# Side-chain changes in a minibinder against a Triticeae BTB domain-containing protein

A tryptophan is the only aromatic residue in this largely helical site on a BTB domain-containing protein from Triticeae. It is accompanied by aliphatic side chains and two glutamates, all near the C-terminus of the sequence, which may represent a single domain of the protein.

Target sequence: MAQLFGPMREGTTAAAIQIQDMEPDIFKALLGFVYTDLMPEMEAEREAEVEEGGADEVTWLRHLLAAADRFDLQRLKSMCEERLLEHIDLSSVSAILAVAAQLQCCGLREACLEFLKVQSAADLGEVMATSDWEHIGATDHSVLNQLIAKLASKV

Starting minibinder: SNAALRALRNRANFIYGLIDSAEEYVDDLEAAGNPEAAKYRRKVKEIREEANEVIAEARKEGGEDSEPIDAMKESTIDLFLEVVRVYKAQ

Modelled complex:
Amino acid sequence: MAQLFGPMREGTTAAAIQIQDMEPDIFKALLGFVYTDLMPEMEAEREAEVEEGGADEVTWLRHLLAAADRFDLQRLKSMCEERLLEHIDLSSVSAILAVAAQLQCCGLREACLEFLKVQSAADLGEVMATSDWEHIGATDHSVLNQLIAKLASKV
Amino acid sequence: SNAALRALRNRANFIYGLIDSAEEYVDDLEAAGNPEAAKYRRKVKEIREEANEVIAEARKEGGEDSEPIDAMKESTIDLFLEVVRVYKAQ
Repeated sequence: MAQLFGPMREGTTAAAIQIQDMEPDIFKALLGFVYTDLMPEMEAEREAEVEEGGADEVTWLRHLLAAADRFDLQRLKSMCEERLLEHIDLSSVSAILAVAAQLQCCGLREACLEFLKVQSAADLGEVMATSDWEHIGATDHSVLNQLIAKLASKV
Repeated sequence: SNAALRALRNRANFIYGLIDSAEEYVDDLEAAGNPEAAKYRRKVKEIREEANEVIAEARKEGGEDSEPIDAMKESTIDLFLEVVRVYKAQ
């Protein structure tokens, strides 16, 4: 919280620079959280677009999670993690696992791995065919070994 | 395509990861004196050779047909889990 508002009175600051790089709807969501302490809601116009696009809520939550982590808003970060847990499926798991590895969200990473553990070989193949899967490997080389360990735990 | 070859690389990494892990379990079976260790050492060697052939052919074809890789992955998972079961039963 101090990083977002504390230095604004001192002219151009690190917090001001970070705001310039942020998507406007994410910044609005952060302000809403600061004033209400409630989980922000994705805007109605964005929700209408999601019905056509499929995964925009997951994308919005990933960006909000990254912003919450960047500004050290631990309660918002936890709320984003809980919401992302609800969205884990075959189409989203690579993207969610990638952000969990990047931001070191251990609970979210474990949930993604538990989900993958019970999938068929064909479904795992489709998950691994995504570009998000390659980003996981670039970020954390141990994720593949963690999945293999999860598979071993089934016996 | 680049997307198809990326997918092939990711799938191959998973297959080789499973084989490497199975080999570590075989190492443990050997250290424990398990009489089945030699059988599984041979099976792991054979599946690695098969994986090499399947992946090389898939790469040569540009990664467009996923069926041989998916079949290889299924076989590798089955062998991996079989080795783990033997390890846990001893």

All structures and binding changes described here were computed, and none was measured. The 90-residue binder met the target through helices 1 and 3, and every residue numbered above 100 belongs to the target. Each variant was made from, and compared with, the best design at that point, called the parent.

## 1. E74Q

Binder E74, on helix 3, only grazed target A121. Its change to glutamine was predicted to diminish binding sharply, and the variant could not be placed reliably on the target. The lost charge may have mattered, but so slight a contact did not explain the result.

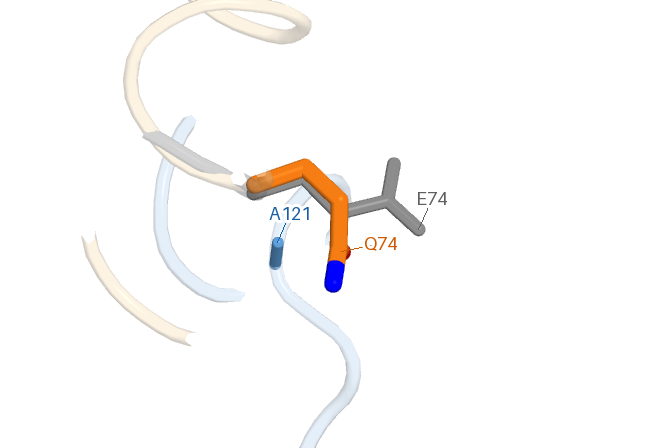
E74Q laid onto the parent's pose, with the old side chain in gray, the new one in orange and target A121 in blue. In every panel, a dashed line is a polar contact in that particular model; the discussion ignores those that don't recur across predictions.

## 2. F14E

Glutamate replaced F14 of binder helix 1, whose ring lay against target L124, M128, L144, I148 and L151. Predicted binding was greatly diminished, and no dependable complex emerged. The change probably both removed extensive packing and put a charge on a nonpolar surface.

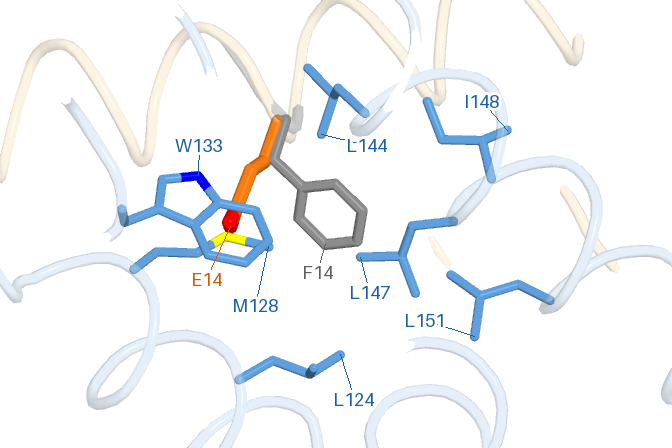
F14E overlaid on the parent's pose, with target L124, M128, W133, L144, L147, I148 and L151.

## 3. R85Y

On binder helix 3, R85 rested against the target's last residue, V155. Tyrosine here was predicted to diminish binding severely, leaving the binding mode uncertain. A flexible, positive side chain may suit the chain end better than a rigid ring, although no salt bridge had been identified there.

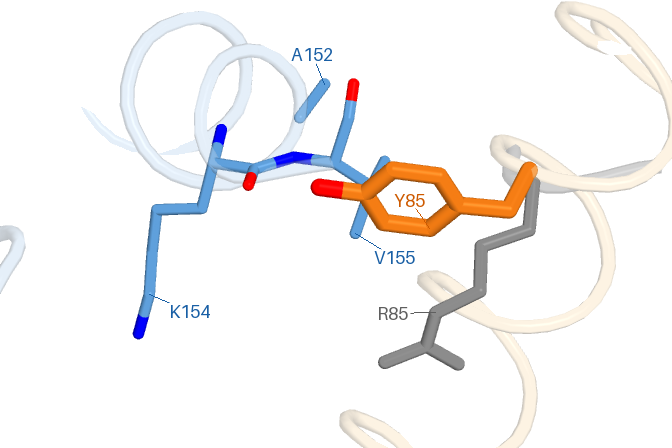
R85Y superimposed on the parent's pose, near target A152, K154 and V155.

## 4. R9N

This change put asparagine in place of binder R9, which formed a salt bridge from helix 1 to target E134. Predicted binding was essentially unchanged. N9 made no lasting contact, so the bridge appeared dispensable, perhaps because binder R6 also paired with E134. The parent kept R9.

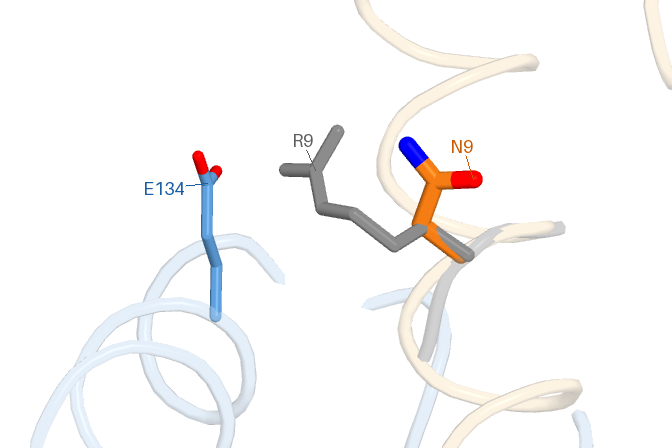
R9N beside target E134.

## 5. F80E

F80 of binder helix 3, which nestled against target I148, L151 and A152, became glutamate. The model predicted much diminished binding and gave no trustworthy arrangement of the two chains. These nonpolar residues probably offered nothing to repay the cost of stripping water from a carboxylate.

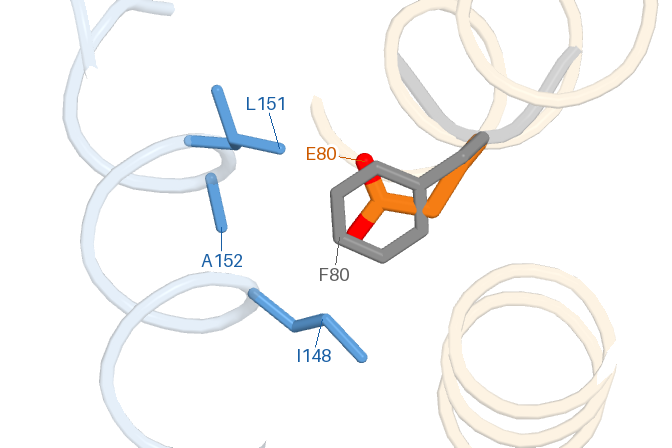
F80E laid onto the parent's pose, with target I148, L151 and A152.

## 6. F14V

Valine was tried at binder F14, where the ring spanned the target's hydrophobic patch from L124 and M128 to L151. The change was predicted to diminish binding strongly, and no reliable pose was found. Nonpolar character alone seemed insufficient, presumably because short, branched valine could not cover the same surface.

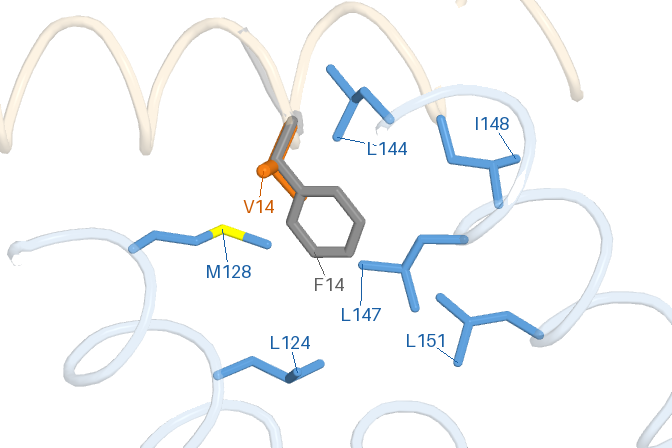
F14V overlaid on the parent's pose, among target L124, M128, L144, L147, I148 and L151.

## 7. N13D

N13, on binder helix 1, brushed target L144 and was changed to aspartate, of similar size but negatively charged. This was predicted to boost binding. D13 touched L144 just as lightly, so the contacts did not account for the gain. The variant became the parent, and N13D was carried forward.

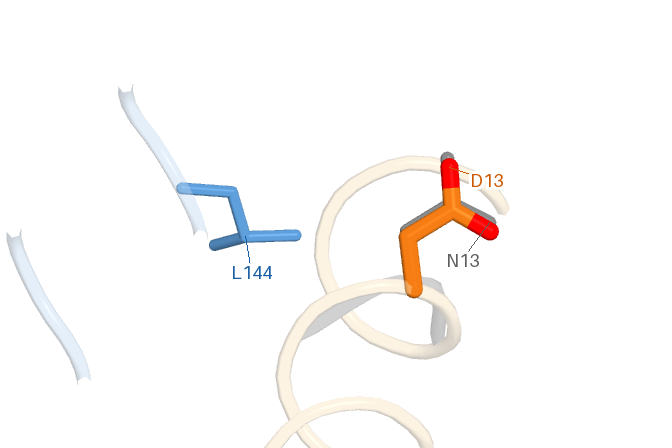
N13D next to target L144.

## 8. R59A

Alanine replaced R59, a residue of binder helix 2 with no persistent target contact. Binding was diminished in the prediction. A59 likewise stayed clear of the target, suggesting an indirect effect, possibly on the binder's fold or overall charge.

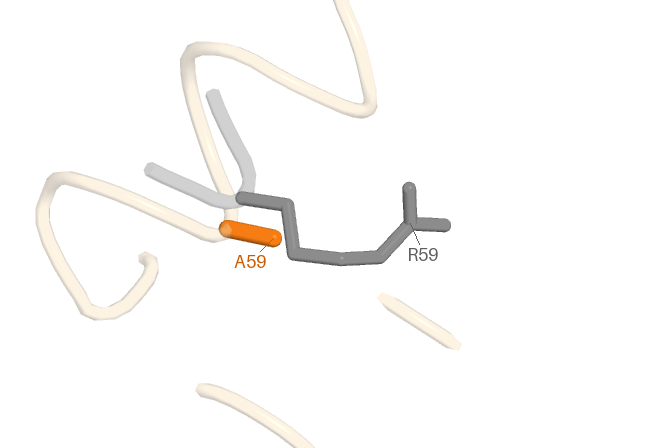
R59A, with no target residue near enough to be drawn.

## 9. E74D

In the new parent, binder E74 leaned on target A121. Shortening it to aspartate was predicted to diminish binding greatly. D74 had no stable contact, and packing was also lost between binder R11 and target G125, F14 and target L124, and K73 and target A121. Taken with E74Q, this suggested that both the length and the charge of glutamate mattered in these parents.

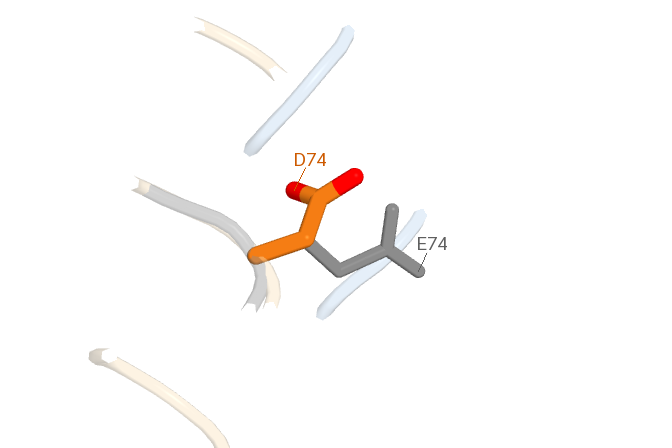
E74D with the parent laid onto the variant's pose and no target residue within drawing range.

## 10. D70Y

Binder D70, on helix 3, made only glancing contact with target G125. With tyrosine in its place, predicted binding was heavily diminished, and the binder's position could not be settled. A bulky ring may have crowded the nearby target helix, though loss of the charge could also have contributed.

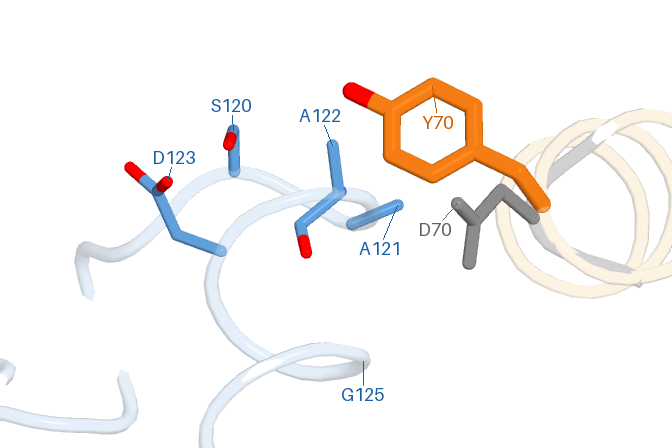
D70Y superimposed on the parent's pose, with target S120, A121, A122, D123 and G125.

## 11. A4D

Aspartate was introduced at A4, early in binder helix 1 and without regular target contact. The change left predicted binding about level and was not kept. D4 did not engage the target either, probably remaining in solvent. Binder E74 lost its packing against target A121 at no evident cost.

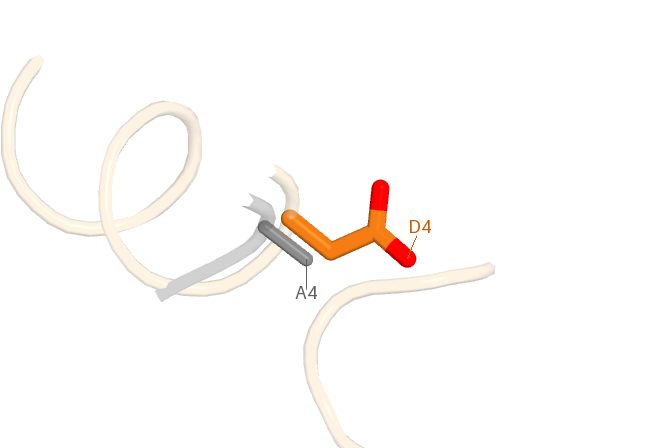
A4D, with no target residue close enough to show.

## 12. E61Q

E61 of binder helix 2, which lay outside the interface, was neutralized to glutamine. This was predicted neither to boost nor to diminish binding appreciably. Q61 also found no target partner, suggesting that this charge mattered little, and the parent was retained.

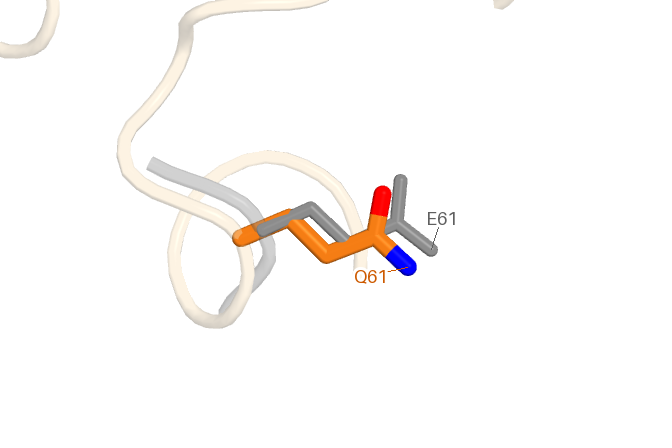
E61Q, with the target too distant to appear.

## 13. L81F

Binder L81, on helix 3, sat against target V155 and was enlarged to phenylalanine. Computed binding was diminished by a wide margin, with no convincing complex. The space beside the target's chain end may have accommodated leucine but not a broader, stiffer ring.

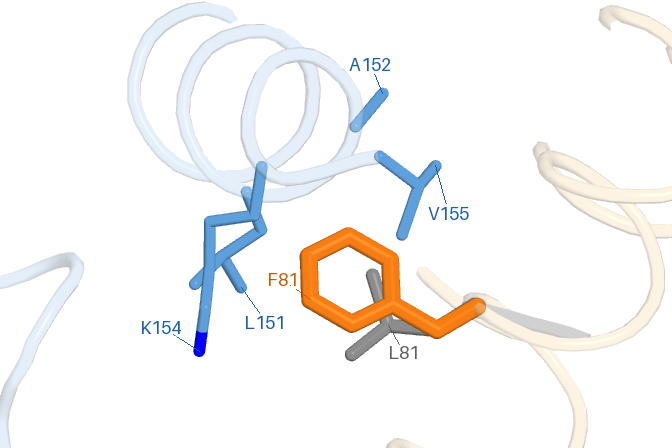
L81F laid onto the parent's pose, near target L151, A152, K154 and V155.

## 14. F14M

Methionine took the place of binder F14 and its ring contacts with target L124, M128, L144, I148 and L151. The change was predicted to diminish binding steeply. M14 held no consistent contact. Binder K73 lost its hydrogen bond to the target A121 backbone, while E74 and R85 no longer packed against target A121 and V155, respectively. All three replacements of F14 thus pointed to a need for the ring's size and flat shape.

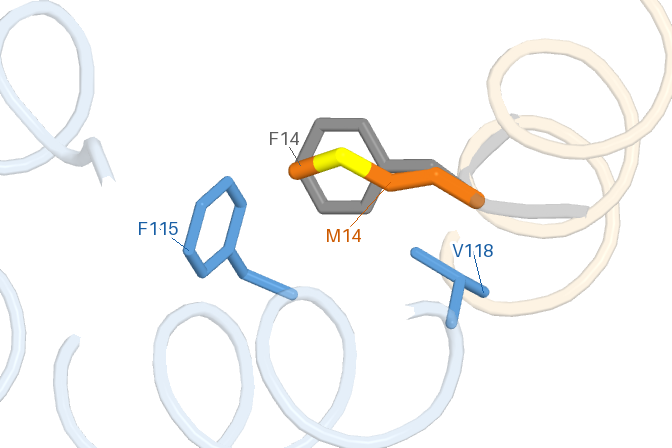
F14M with the parent laid onto the variant's pose, showing target F115 and V118.

## 15. F80L

Leucine was substituted for binder F80, which covered target I148, L151 and A152. Modelled binding was severely diminished, and the chains adopted no reliable arrangement. Since glutamate had also fared poorly, this position probably depended on broad aromatic packing that a smaller hydrophobic side chain could not supply.

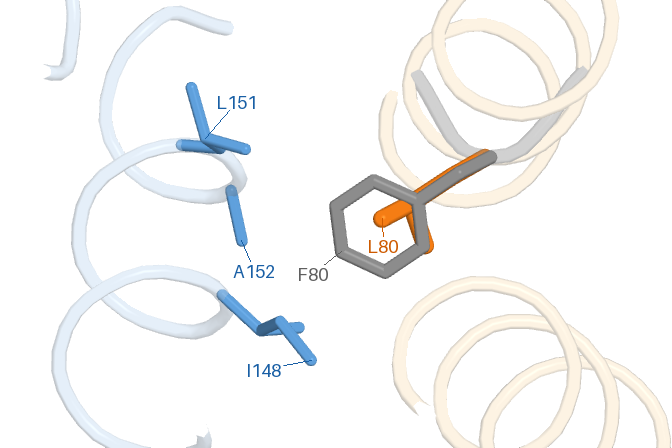
F80L overlaid on the parent's pose, facing target I148, L151 and A152.

## 16. V84I

V84 of binder helix 3, in contact with target A152 and V155, was changed to isoleucine. The added carbon was predicted to diminish binding sharply, and the variant could not be docked with confidence. The fit against small A152 may have left no spare room.

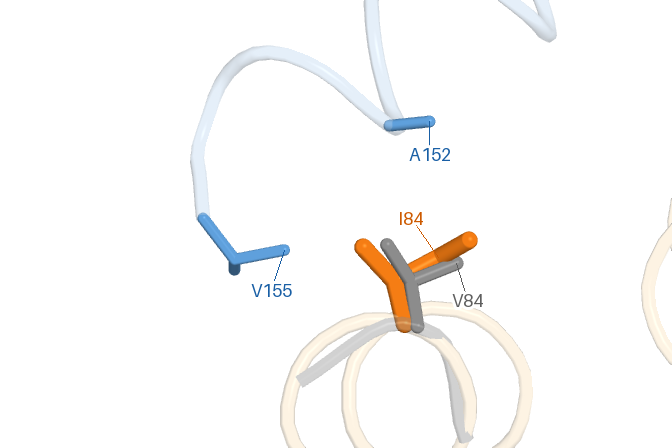
V84I superimposed on the parent's pose, with target A152 and V155.

## 17. A7M

Binder A7, on helix 1, abutted target A129. Extending it to methionine was predicted to diminish binding. M7 reached target T130 as well as A129, but binder N10 lost its packing against target M128, and R11 its salt bridge to target E126. The longer side chain may have nudged helix 1 away from more valuable interactions.

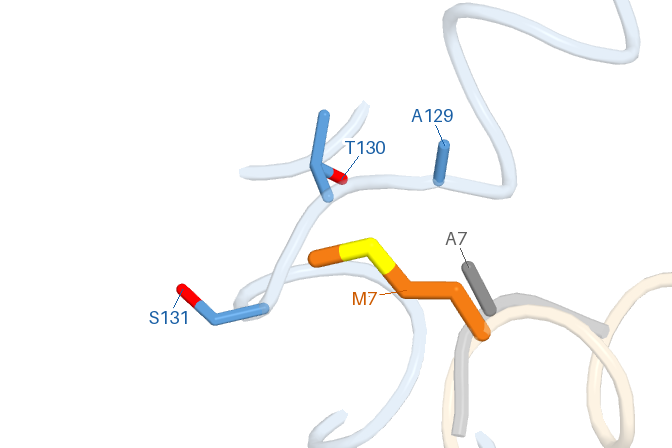
A7M alongside target A129, T130 and S131.

## 18. K73M

Methionine replaced K73 of binder helix 3, which lay against target A121 and hydrogen-bonded to its backbone. This change was predicted to boost binding greatly and was kept. M73 retained the packing without the hydrogen bond. Binder D70 now met target A122, although it also approached the like-charged target E126. Binder R6 and E74 stopped packing against target E134 and A121, respectively. Methionine probably offered similar reach without the cost of partly burying a charge.

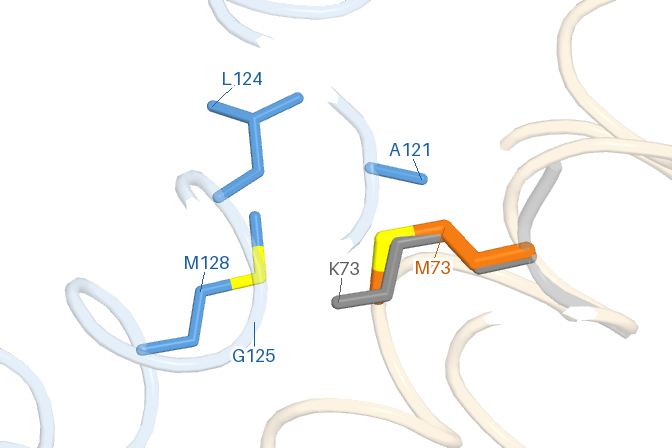
K73M with target A121, L124, G125 and M128.

## The final design and what the target favored

The best design combined N13D+K73M and was predicted to bind far better than the starting minibinder, with a confidently modelled interface.

Final sequence: SNAALRALRNRADFIYGLIDSAEEYVDDLEAAGNPEAAKYRRKVKEIREEANEVIAEARKEGGEDSEPIDAMMESTIDLFLEVVRVYKAQ

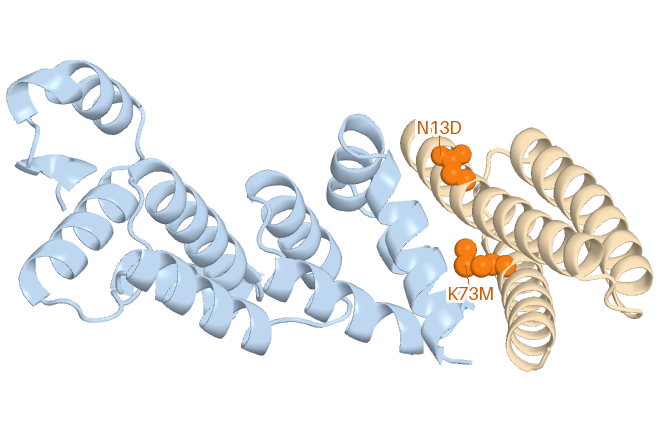
The final complex, with the target in pale blue, the binder in pale orange and the side chains changed by N13D+K73M as orange spheres.

The predictions favored an interface built on two binder phenylalanines: F14 against target L124, M128, L144, L147, I148 and L151, and F80 against target I148, L151 and A152. Neither tolerated glutamate or the smaller hydrophobic residues tried. Near target A152 and V155, the preferred binder residues were L81, V84 and R85, while methionine suited target A121 better than lysine at binder position 73. Aspartate was favored at position 13, for reasons the contacts left open.

Polar interactions bordered this core. Binder N10 packed against target W133 and hydrogen-bonded to E134 and the M128 backbone. Binder R11 engaged target E126 and the G125 backbone, and K88 bonded to the backbone of target A152 and V155. These three binder positions were never varied, so their importance remained untested.

The predictions argued against extra bulk at binder positions 7, 70, 81 and 84, and against tyrosine at 85. They also favored keeping E74 and R59, despite little or no target contact, whereas the changes tried at positions 4, 9 and 61 made little difference.